Nanobody substitutions against the putative HNH nuclease YajD

The target is the putative HNH nuclease YajD from Bacilli.

Target sequence: MPMMKICKCGKIIPIDKRRCSYCDKENPEKYNNKIRHERYDKLRRNKQSKSFYNSKAWRMTRVSALSRDNYLCVHCLLDGHILPAEEVDHIIPIKVDWGKRLSLDNLQSLCFKCHRVKTRADKLKYKELQV

Starting nanobody binder, numbered sequentially along the chain: QVQLVESGGGSVQAGGSLRLSCAASGTLSSSYVVGWFRQAPGKEREGVAALFGSNGGTYYADSVKGRFTVSLDNAKNTVYLQMNSLKPEDTALYYCAAIDYRYGSYSPENAYKYWGQGTQVTVSA

This is the structural model for those sequences.
Amino acid sequence: MPMMKICKCGKIIPIDKRRCSYCDKENPEKYNNKIRHERYDKLRRNKQSKSFYNSKAWRMTRVSALSRDNYLCVHCLLDGHILPAEEVDHIIPIKVDWGKRLSLDNLQSLCFKCHRVKTRADKLKYKELQV
Amino acid sequence: QVQLVESGGGSVQAGGSLRLSCAASGTLSSSYVVGWFRQAPGKEREGVAALFGSNGGTYYADSVKGRFTVSLDNAKNTVYLQMNSLKPEDTALYYCAAIDYRYGSYSPENAYKYWGQGTQVTVSA
């Protein structure tokens, strides 16, 4: 059974809603337009990223970064371990700075574990990217 | 086998320079990876720099980038760490380490194989 709560106006609503239909109608079009704009921007960024990672320019640059890094995970090198690279990571993510997407000094070769750790750290670091 | 001996440590004031040497007793092939590490009292050992014998490539920790330079003298079978603009936080025991690594010859140990005994660097304010 779904959990229920009381809206500020006194109506009983499902716990996953913030307001009843009366309280929510104050700005229905503004709320819907905001969600529509956020969905469009996210889809556009995803399409751009997908196209970039399939590009010839990226494939050539990725090989250059791997070769520079001797095909080793450079984070593991500084931890005293010798592990093969499996990914080439953007130090500053392309969604944060598109202009550095092909800059070798913004690239590092990582194993899967270090890449996952770095990706998680990036989500926290850039989570609050605000305008 | 390969033995590594560090030298060139000492005391220096902040802003000064030191050059550490890592002499290998055996021949370092072009496929060797050499790393410099340091450990301050009460801290974990951390990597400082790496050098790839295969292509001369180098990698540096962010804390030393622009101040430290690693290089190889093949004729002397010696790797150097030039440390400039030294800071008190660079105070540590410095180690060199090496392994013969070729892409596709993955080692089960996944670690640097040969280690020196270390040389002390002390930077006073």
């Amino acid at each position: 059974m779904p959990m229920m709560k009381i809206c500020k106006c006194g109506k009983i609503i499902p716990i996953d809603k913030r307001r009843c239909s009366y309280c929510d109608k104050e700005n229905p079009e503004k709320y819907n337009n905001k969600i529509r704009h956020e969905r469009y921007d996210k889809l556009r960024r995803n399409k751009q990223s997908k196209s970039f990672y399939n590009s010839k320019a990226w494939r050539m640059t990725r090989v250059s970064a791997l070769s520079r890094d001797n095909y080793l995970c450079v984070h593991c090198l500084l931890d005293g371990h010798i592990l093969p690279a499996e990914e080439v990571d953007h130090i500053i993510p392309i969604k944060v700075d598109w202009g550095k997407r092909l800059s070798l000094d913004n690239l590092q070769s990582l194993c899967f574990k270090c890449h996952r750790v770095k990706t998680r750290a990036d989500k926290l670091k850039y989570k609050e990217l605000q305008v | 086998q390969v033995q590594l001996v560090e030298s060139g440590g000492g005391s220096v004031q902040a802003g000064g320079s030191l050059r550490l040497s890592c002499a290998a007793s055996g021949t370092l092939s072009s496929s060797y990876v050499v790393g410099w590490f340091r450990q301050a009292p009460g801290k974990e050992r951390e990597g400082v720099a790496a050098l790839f014998g295969s292509n001369g490539g180098t990698y540096y920790a962010d804390s030393v980038k622009g101040r430290f330079t690693v290089s190889l003298d093949n004729a002397k079978n010696t790797v150097y760490l030039q440390m400039n603009s030294l800071k008190p936080e660079d105070t540590a025991l410095y180690y060199c380490a090496a392994i013969d690594y070729r892409y596709g010859s993955y080692s089960p140990e996944n670690a640097y194989k040969y280690w020196g005994q270390g040389t002390q660097v002390t930077v006073s304010a």

All structures here, and all judgments of whether a substitution strengthens, weakens or maintains binding, come from computation rather than measurement.

1. The binder's tyrosine 59, in CDR2, is changed to glycine. The tyrosine rests against Val74 and Leu78 on a target helix. Predicted affinity falls sharply, and the starting design is kept. The variant cannot be placed reliably on the target, so its contacts are unknown. Losing the whole side chain may remove useful packing, and glycine may also loosen the backbone.

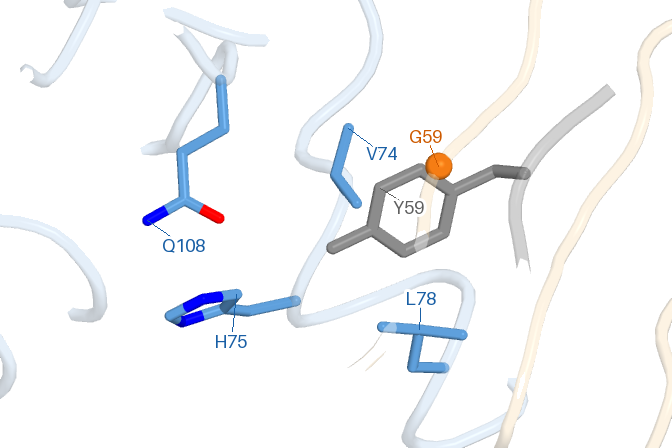
Tyrosine 59 to glycine, with the old side chain in gray, the new residue in orange, and target Val74, His75, Leu78 and Gln108 in blue. Only one of the repeated predictions is pictured each time, with dashes for its possible hydrogen bonds; the text goes by what most predictions agree on, which may be fewer bonds.

2. In the binder's CDR3, tyrosine 103 is changed to valine, replacing a ring that lies against target Tyr71. The variant is predicted to bind better and becomes the best design so far. Val103 has no consistent partner, but contacts shift elsewhere: binder Val33 meets target Leu77, and binder Tyr59 trades packing against target Leu78 for a hydrogen bond to target Asp69. The benefit may come indirectly from such adjustments.

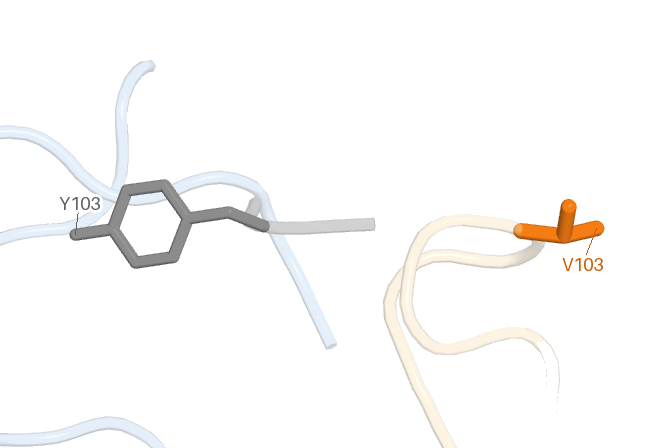
Tyrosine 103 to valine, with the old binder superimposed on the new pose.

3. This step changes the binder's tyrosine 106 to tryptophan. In the best design so far, this CDR3 tyrosine makes no lasting contact with the target. Predicted affinity is about the same, so tyrosine stays. The larger ring reaches target Leu72 and Pro84, but that extra packing apparently adds little.

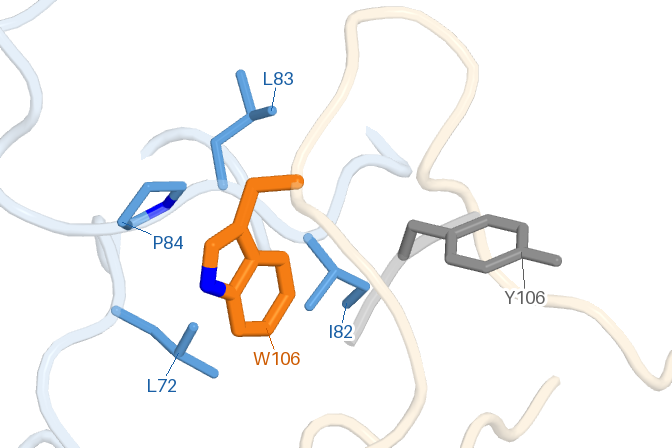
Tyrosine 106 to tryptophan near target Leu72, Ile82, Leu83 and Pro84, with the old binder superimposed on the new pose.

4. The binder's phenylalanine 52, in CDR2, is changed to threonine. Its ring touches target Asp69, Asn70, Leu72 and Leu77. The substitution is computed to be favorable and is carried forward. Thr52 still sits against target Asp69 and forms a hydrogen bond to the backbone of target Arg68, which also bonds to the backbone of binder Gly57. Binder Asn55 loses its own bond there. A small hydroxyl-bearing residue probably suits this polar helix end better than an aromatic ring does.

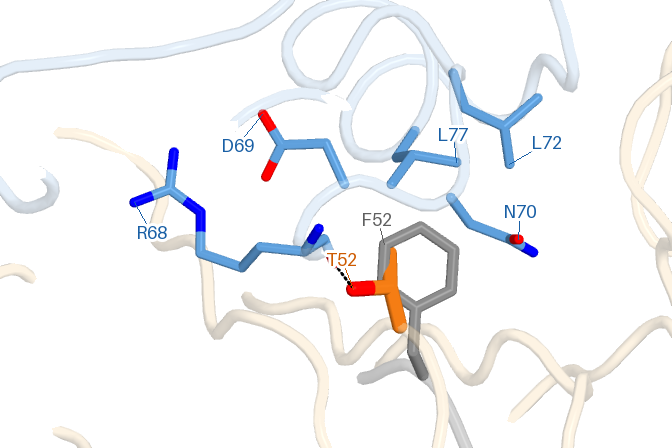
Phenylalanine 52 to threonine, with target Arg68, Asp69, Asn70, Leu72 and Leu77.

5. The binder's valine 103, which now contacts target Asn70 and Tyr71, is changed to tryptophan. By the model, the variant is about as likely to bind, and valine is retained. Trp103 lies against target Tyr71, as the original tyrosine did. Since a large ring does as well as valine here, smaller size alone is unlikely to explain step 2.

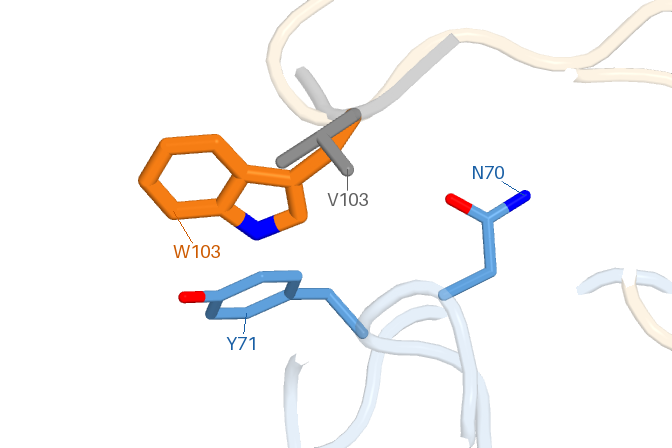
Valine 103 to tryptophan, beside target Asn70 and Tyr71.

6. The binder's tyrosine 106 is changed to methionine. At this stage the tyrosine only grazes target Met1. Predicted affinity holds roughly steady, and the substitution is not kept. Met106 settles against target Ile82, while binder Asn110 loses contact with target Leu83. Together with step 3, this suggests that the interface depends little on which large side chain occupies this position.

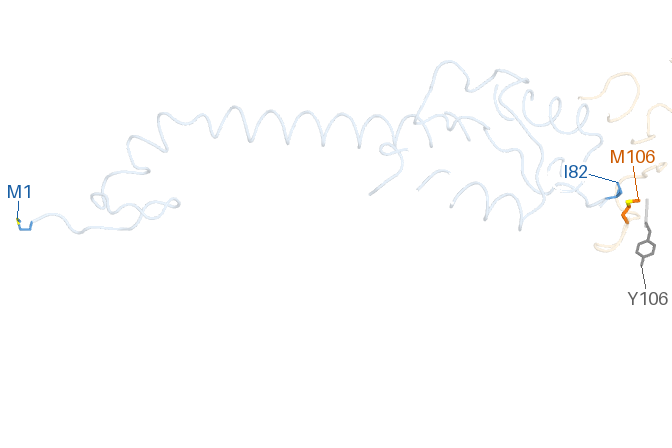
Tyrosine 106 to methionine, with target Met1 and Ile82.

7. This step changes the binder's tyrosine 59 to alanine. The tyrosine hydrogen-bonds to target Asp69 and lies across target Asp69, Val74 and Leu77. The substitution is computed to be about neutral, so Tyr59 remains. Ala59 touches target Val74 and Leu78, and binder Asn55 gains contacts with target Ser67 and Arg68. The ring thus seems dispensable. A methyl group may supply packing or backbone stability that glycine lacks, although step 1 tests glycine in a different design.

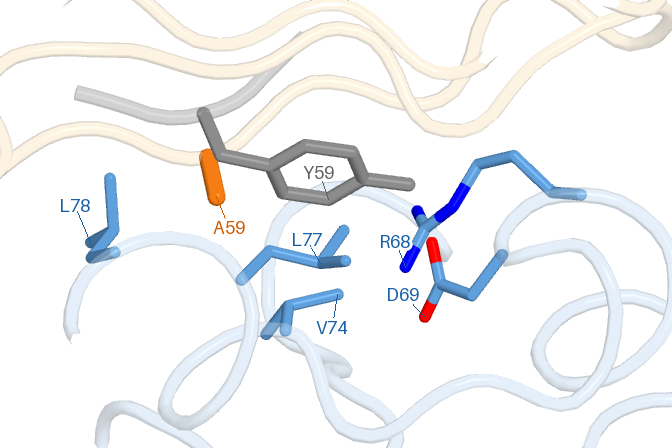
Tyrosine 59 to alanine, with target Arg68, Asp69, Val74, Leu77 and Leu78.

8. In the binder's CDR3, tyrosine 112 is changed to aspartate. The tyrosine hydrogen-bonds to the backbone of target Leu77 and nestles among target Leu77, Gly80 and Ile82. The variant is predicted to bind far worse and is dropped. Asp112 finds no stable contact, the binder shifts, and binder Asn110 loses its backbone bond to target Ile82 and its packing against target Leu83. A short, charged side chain probably can neither cover this nonpolar patch nor replace the tyrosine as a hydrogen-bond donor.

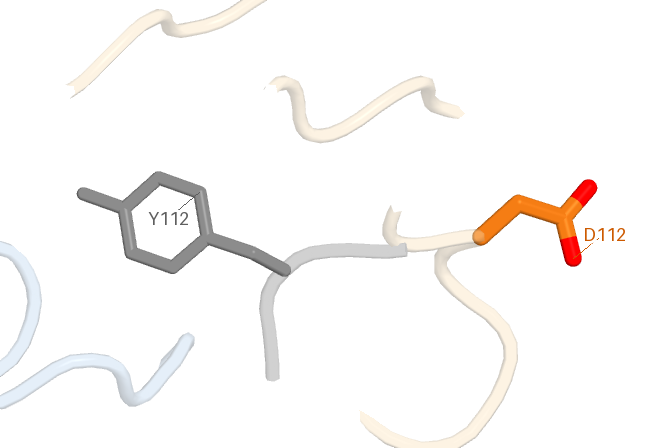
Tyrosine 112 to aspartate, with the old binder superimposed on the new pose.

9. The binder's tyrosine 101, also in CDR3, is changed to valine. The tyrosine leans on target Leu72 and Ile82, and its backbone hydrogen-bonds to target Asn70. Predicted affinity rises, making this the best design so far. Val101 fits against target Asn70 and Leu72, and the backbone of binder Ser30 now bonds to that asparagine. Some contacts disappear, including the bond between binder Gly57 and target Arg68. The compact valine may let the target loop seat better against CDR1.

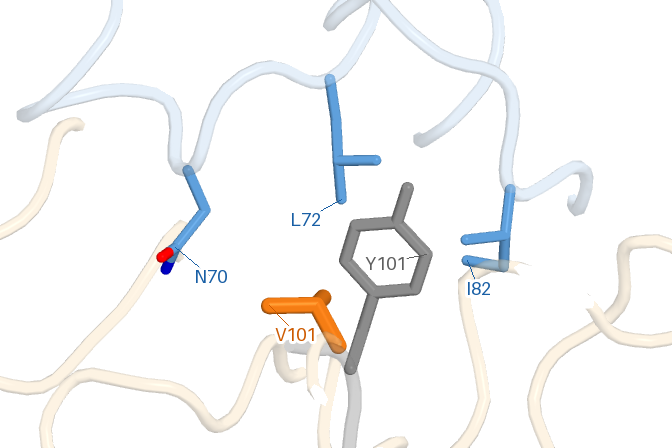
Tyrosine 101 to valine, with target Asn70, Leu72 and Ile82.

10. The binder's threonine 52 is changed to glycine. The threonine hydrogen-bonds to the backbone of target Arg68, touches target Asp69, and bonds through its own backbone to target Asn70. Predicted affinity is much lower, and threonine stays. Gly52 only brushes target Asn70, and the bonds from binder Ser30 to target Asn70 and from binder Tyr59 to target Arg68 are lost. Threonine's advantage therefore seems to involve its own interactions as well as its modest size.

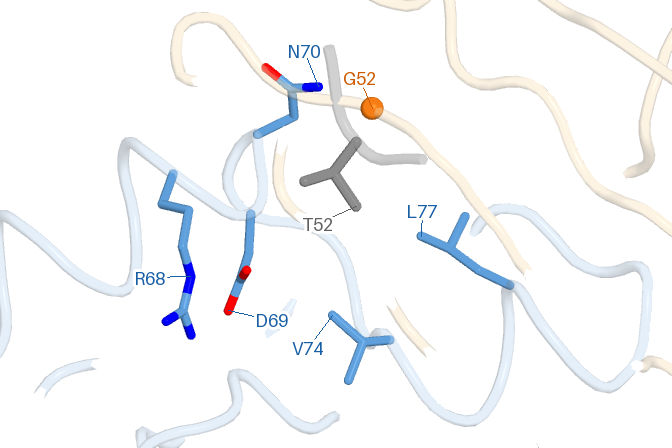
Threonine 52 to glycine, with target Arg68, Asp69, Asn70, Val74 and Leu77.

11. This step changes the binder's threonine 52 to tyrosine, again replacing the residue that engages target Arg68, Asp69 and Asn70. The result is computed to be strongly unfavorable and is set aside. Tyr52 bonds to the backbone of target Asp69 and covers the same residues as the original phenylalanine. However, binder Ser30 loses its bond to target Asn70, and binder Val33 parts from target Leu77. The ring appears to make its contacts at the expense of its neighbors.

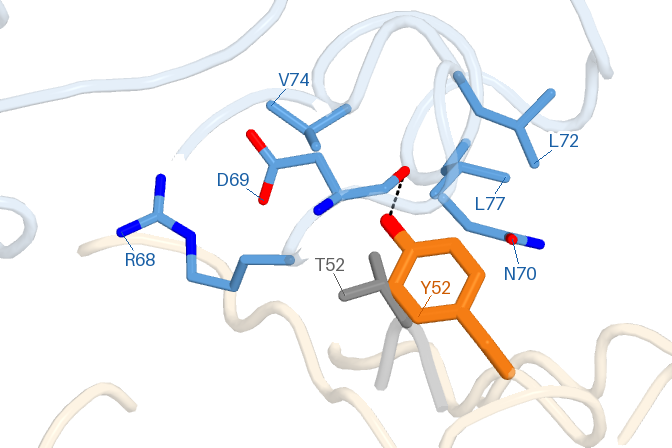
Threonine 52 to tyrosine, with target Arg68, Asp69, Asn70, Leu72, Val74 and Leu77.

12. In the binder's CDR1, serine 30 is changed to arginine. The serine's backbone hydrogen-bonds to target Asn70. Predicted affinity is essentially unchanged, and serine is kept. Arg30 makes the same bond, which probably explains the tolerance, since a main-chain interaction can survive a very different side chain.

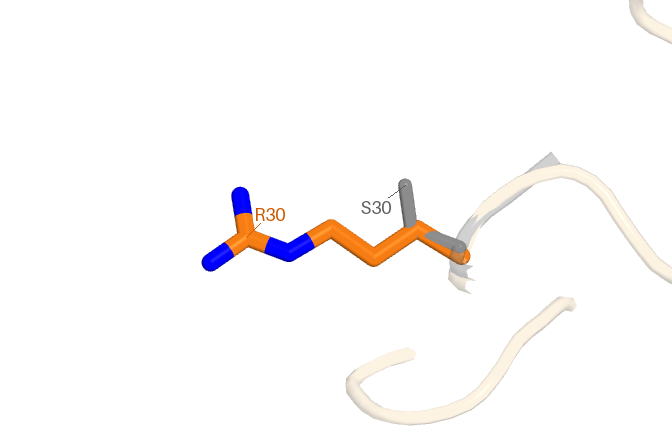
Serine 30 to arginine in the binder.

13. The binder's glycine 53, a CDR2 residue in faint contact with target Asn70, is changed to threonine. By the model, the variant is far less likely to bind, so glycine remains. Thr53 has no persistent target contact. The backbones of binder Ser30 and Thr52 lose their bonds to target Asn70, and Thr52 separates from target Asp69. A side chain here may crowd the site or disfavor a loop shape that glycine allows.

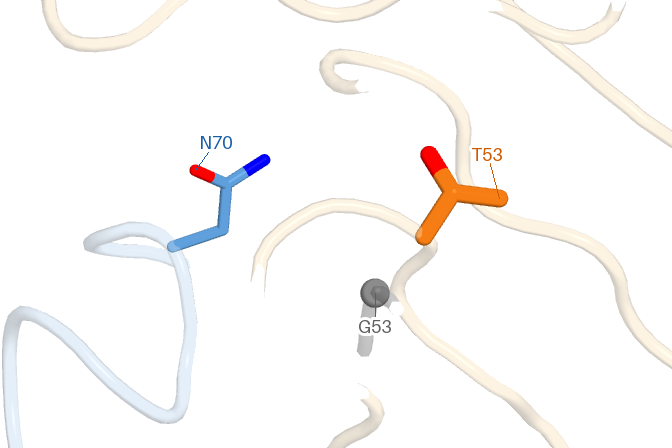
Glycine 53 to threonine, beside target Asn70.

14. The binder's glycine 53, lying just within reach of target Asn70, is next changed to isoleucine. Predicted affinity falls steeply, and the substitution is discarded. Ile53 finds no steady partner, and the same contacts of binder Ser30 and Thr52 vanish, although binder Ser54 gains a bond to target Asn70. Similar results with polar and nonpolar replacements point to bulk or backbone geometry as the likely problem, as both branch close to the main chain.

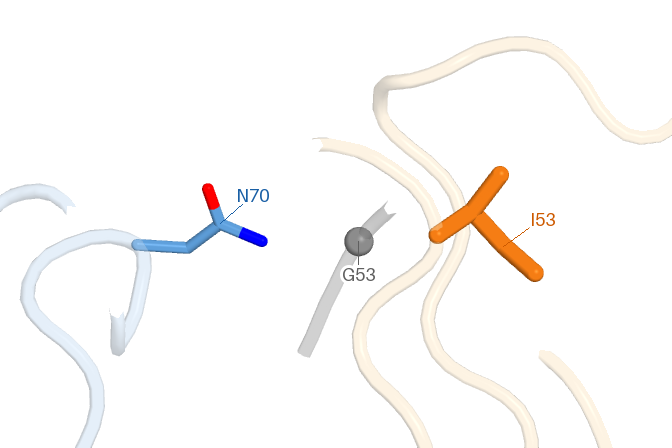
Glycine 53 to isoleucine, beside target Asn70.

15. The binder's threonine 52, which bonds to target Arg68 and Asn70 and rests against target Asp69, is changed to arginine. The variant is predicted to bind much worse and is not carried forward. No dependable arrangement of the complex emerges, so contacts cannot explain the result. Arginine may be too long for this spot, despite the negative charge on target Asp69.

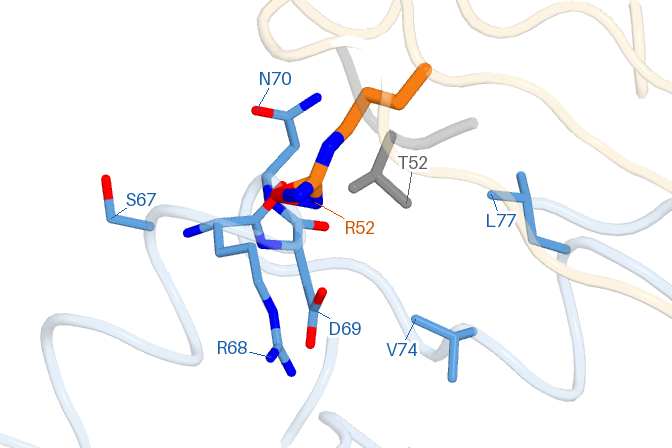
Threonine 52 to arginine, with target Ser67, Arg68, Asp69, Asn70, Val74 and Leu77.

16. This step changes the binder's serine 31 to asparagine, at a CDR1 position that only skims target Asn70. The variant is predicted to bind about equally well, and serine stays. Asn31 makes the same marginal contact, so neither side chain seems to contribute much.

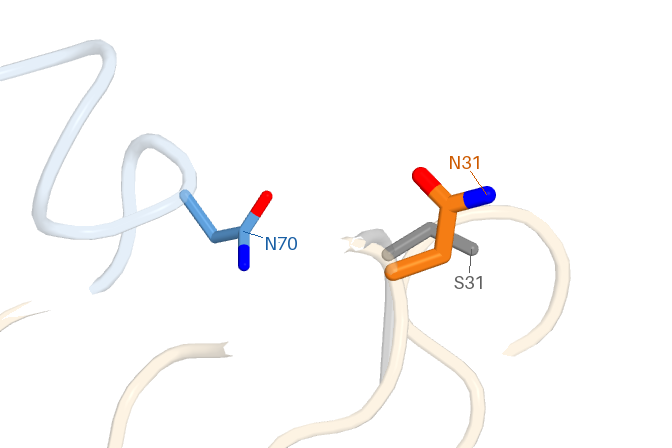
Serine 31 to asparagine, beside target Asn70.

17. The binder's valine 33, in CDR1, is changed to tyrosine. The valine sits against target Leu77. Predicted affinity is far lower, so valine is retained. Tyr33 hydrogen-bonds to target Asn70 and the backbone of target Asp69, and touches target Leu72 and Leu77. Meanwhile, binder Ser30, Thr52 and Asn110 lose contacts with target Asn70, Asp69 and Leu83, respectively. As in step 11, a large ring probably disturbs the surrounding fit.

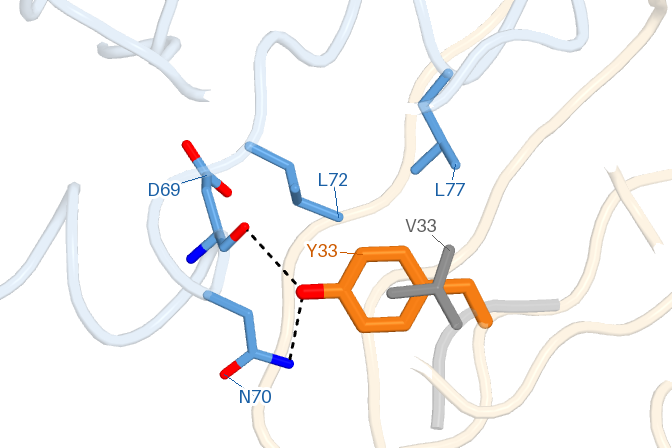
Valine 33 to tyrosine, with target Asp69, Asn70, Leu72 and Leu77.

18. In the binder's CDR3, alanine 111 is changed to serine. The alanine makes glancing contact with target Gly80 and Ile82. The substitution is computed to make little difference and is not adopted. Ser111 lightly touches those residues and target His81, and its hydroxyl apparently finds no useful partner.

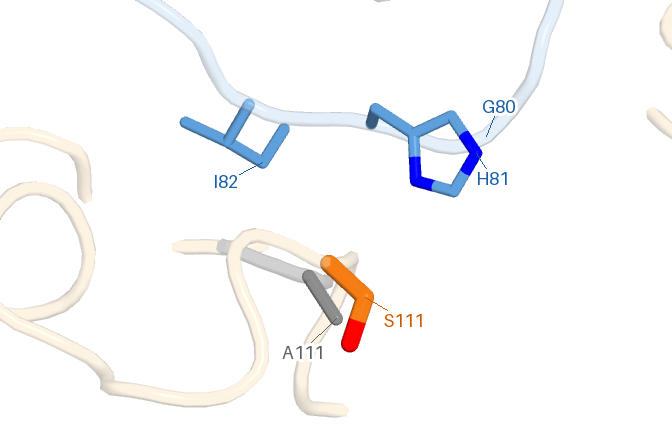
Alanine 111 to serine, with target Gly80, His81 and Ile82.

The best design overall combines tyrosine 103 to valine, phenylalanine 52 to threonine and tyrosine 101 to valine. It is predicted to bind far better than the starting nanobody, and its interface is modelled with confidence.

Final sequence: QVQLVESGGGSVQAGGSLRLSCAASGTLSSSYVVGWFRQAPGKEREGVAALTGSNGGTYYADSVKGRFTVSLDNAKNTVYLQMNSLKPEDTALYYCAAIDVRVGSYSPENAYKYWGQGTQVTVSA

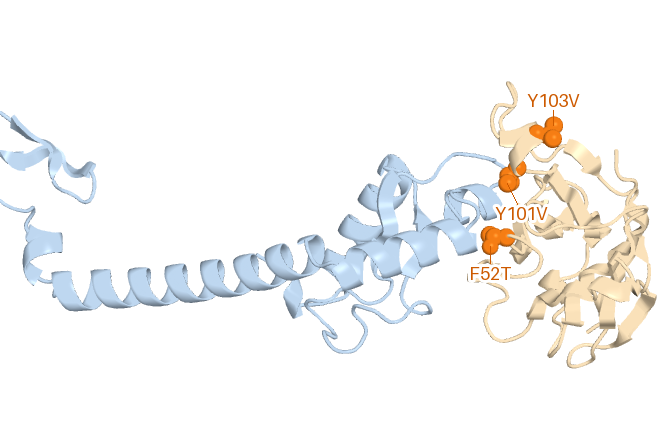
The final complex, with the target in pale blue, the binder in pale orange, and side chains that differ from the start as orange spheres.

At the target's polar stretch from Arg68 to Asn70, the predictions favor compact binder residues that leave room for backbone hydrogen bonds. These are a small hydroxyl-bearing threonine at 52, glycine at 53, and small nonpolar valines at 33 and 101, which meet target Leu77 and Leu72, respectively. With this set, the backbones of binder Ser30 and Thr52 hold target Asn70.

Along target Leu77 to Leu83, the predictions favor keeping binder Tyr112, which combines aromatic packing with a hydrogen bond to the target backbone. Nearby, binder Phe37 and Ile99 contact target Gly80 and Ile82, and binder Gly47 and Asn110 bond backbone to backbone with target Leu78 and Ile82, though no step varies these supporting positions. Binder position 59, over target Val74, accepts tyrosine or alanine. Position 103 does better with valine than with tyrosine and also accepts tryptophan, while 30, 31, 106 and 111 tolerate the substitutions tried.

In the binder, the predictions argue against glycine at 52 or 59, aromatic rings or arginine at 52, branched side chains at 53, tyrosine at 33 or 101, and aspartate at 112. They favor preserving the backbone bonds around target Asn70 over adding bulky side chains that touch more of the target.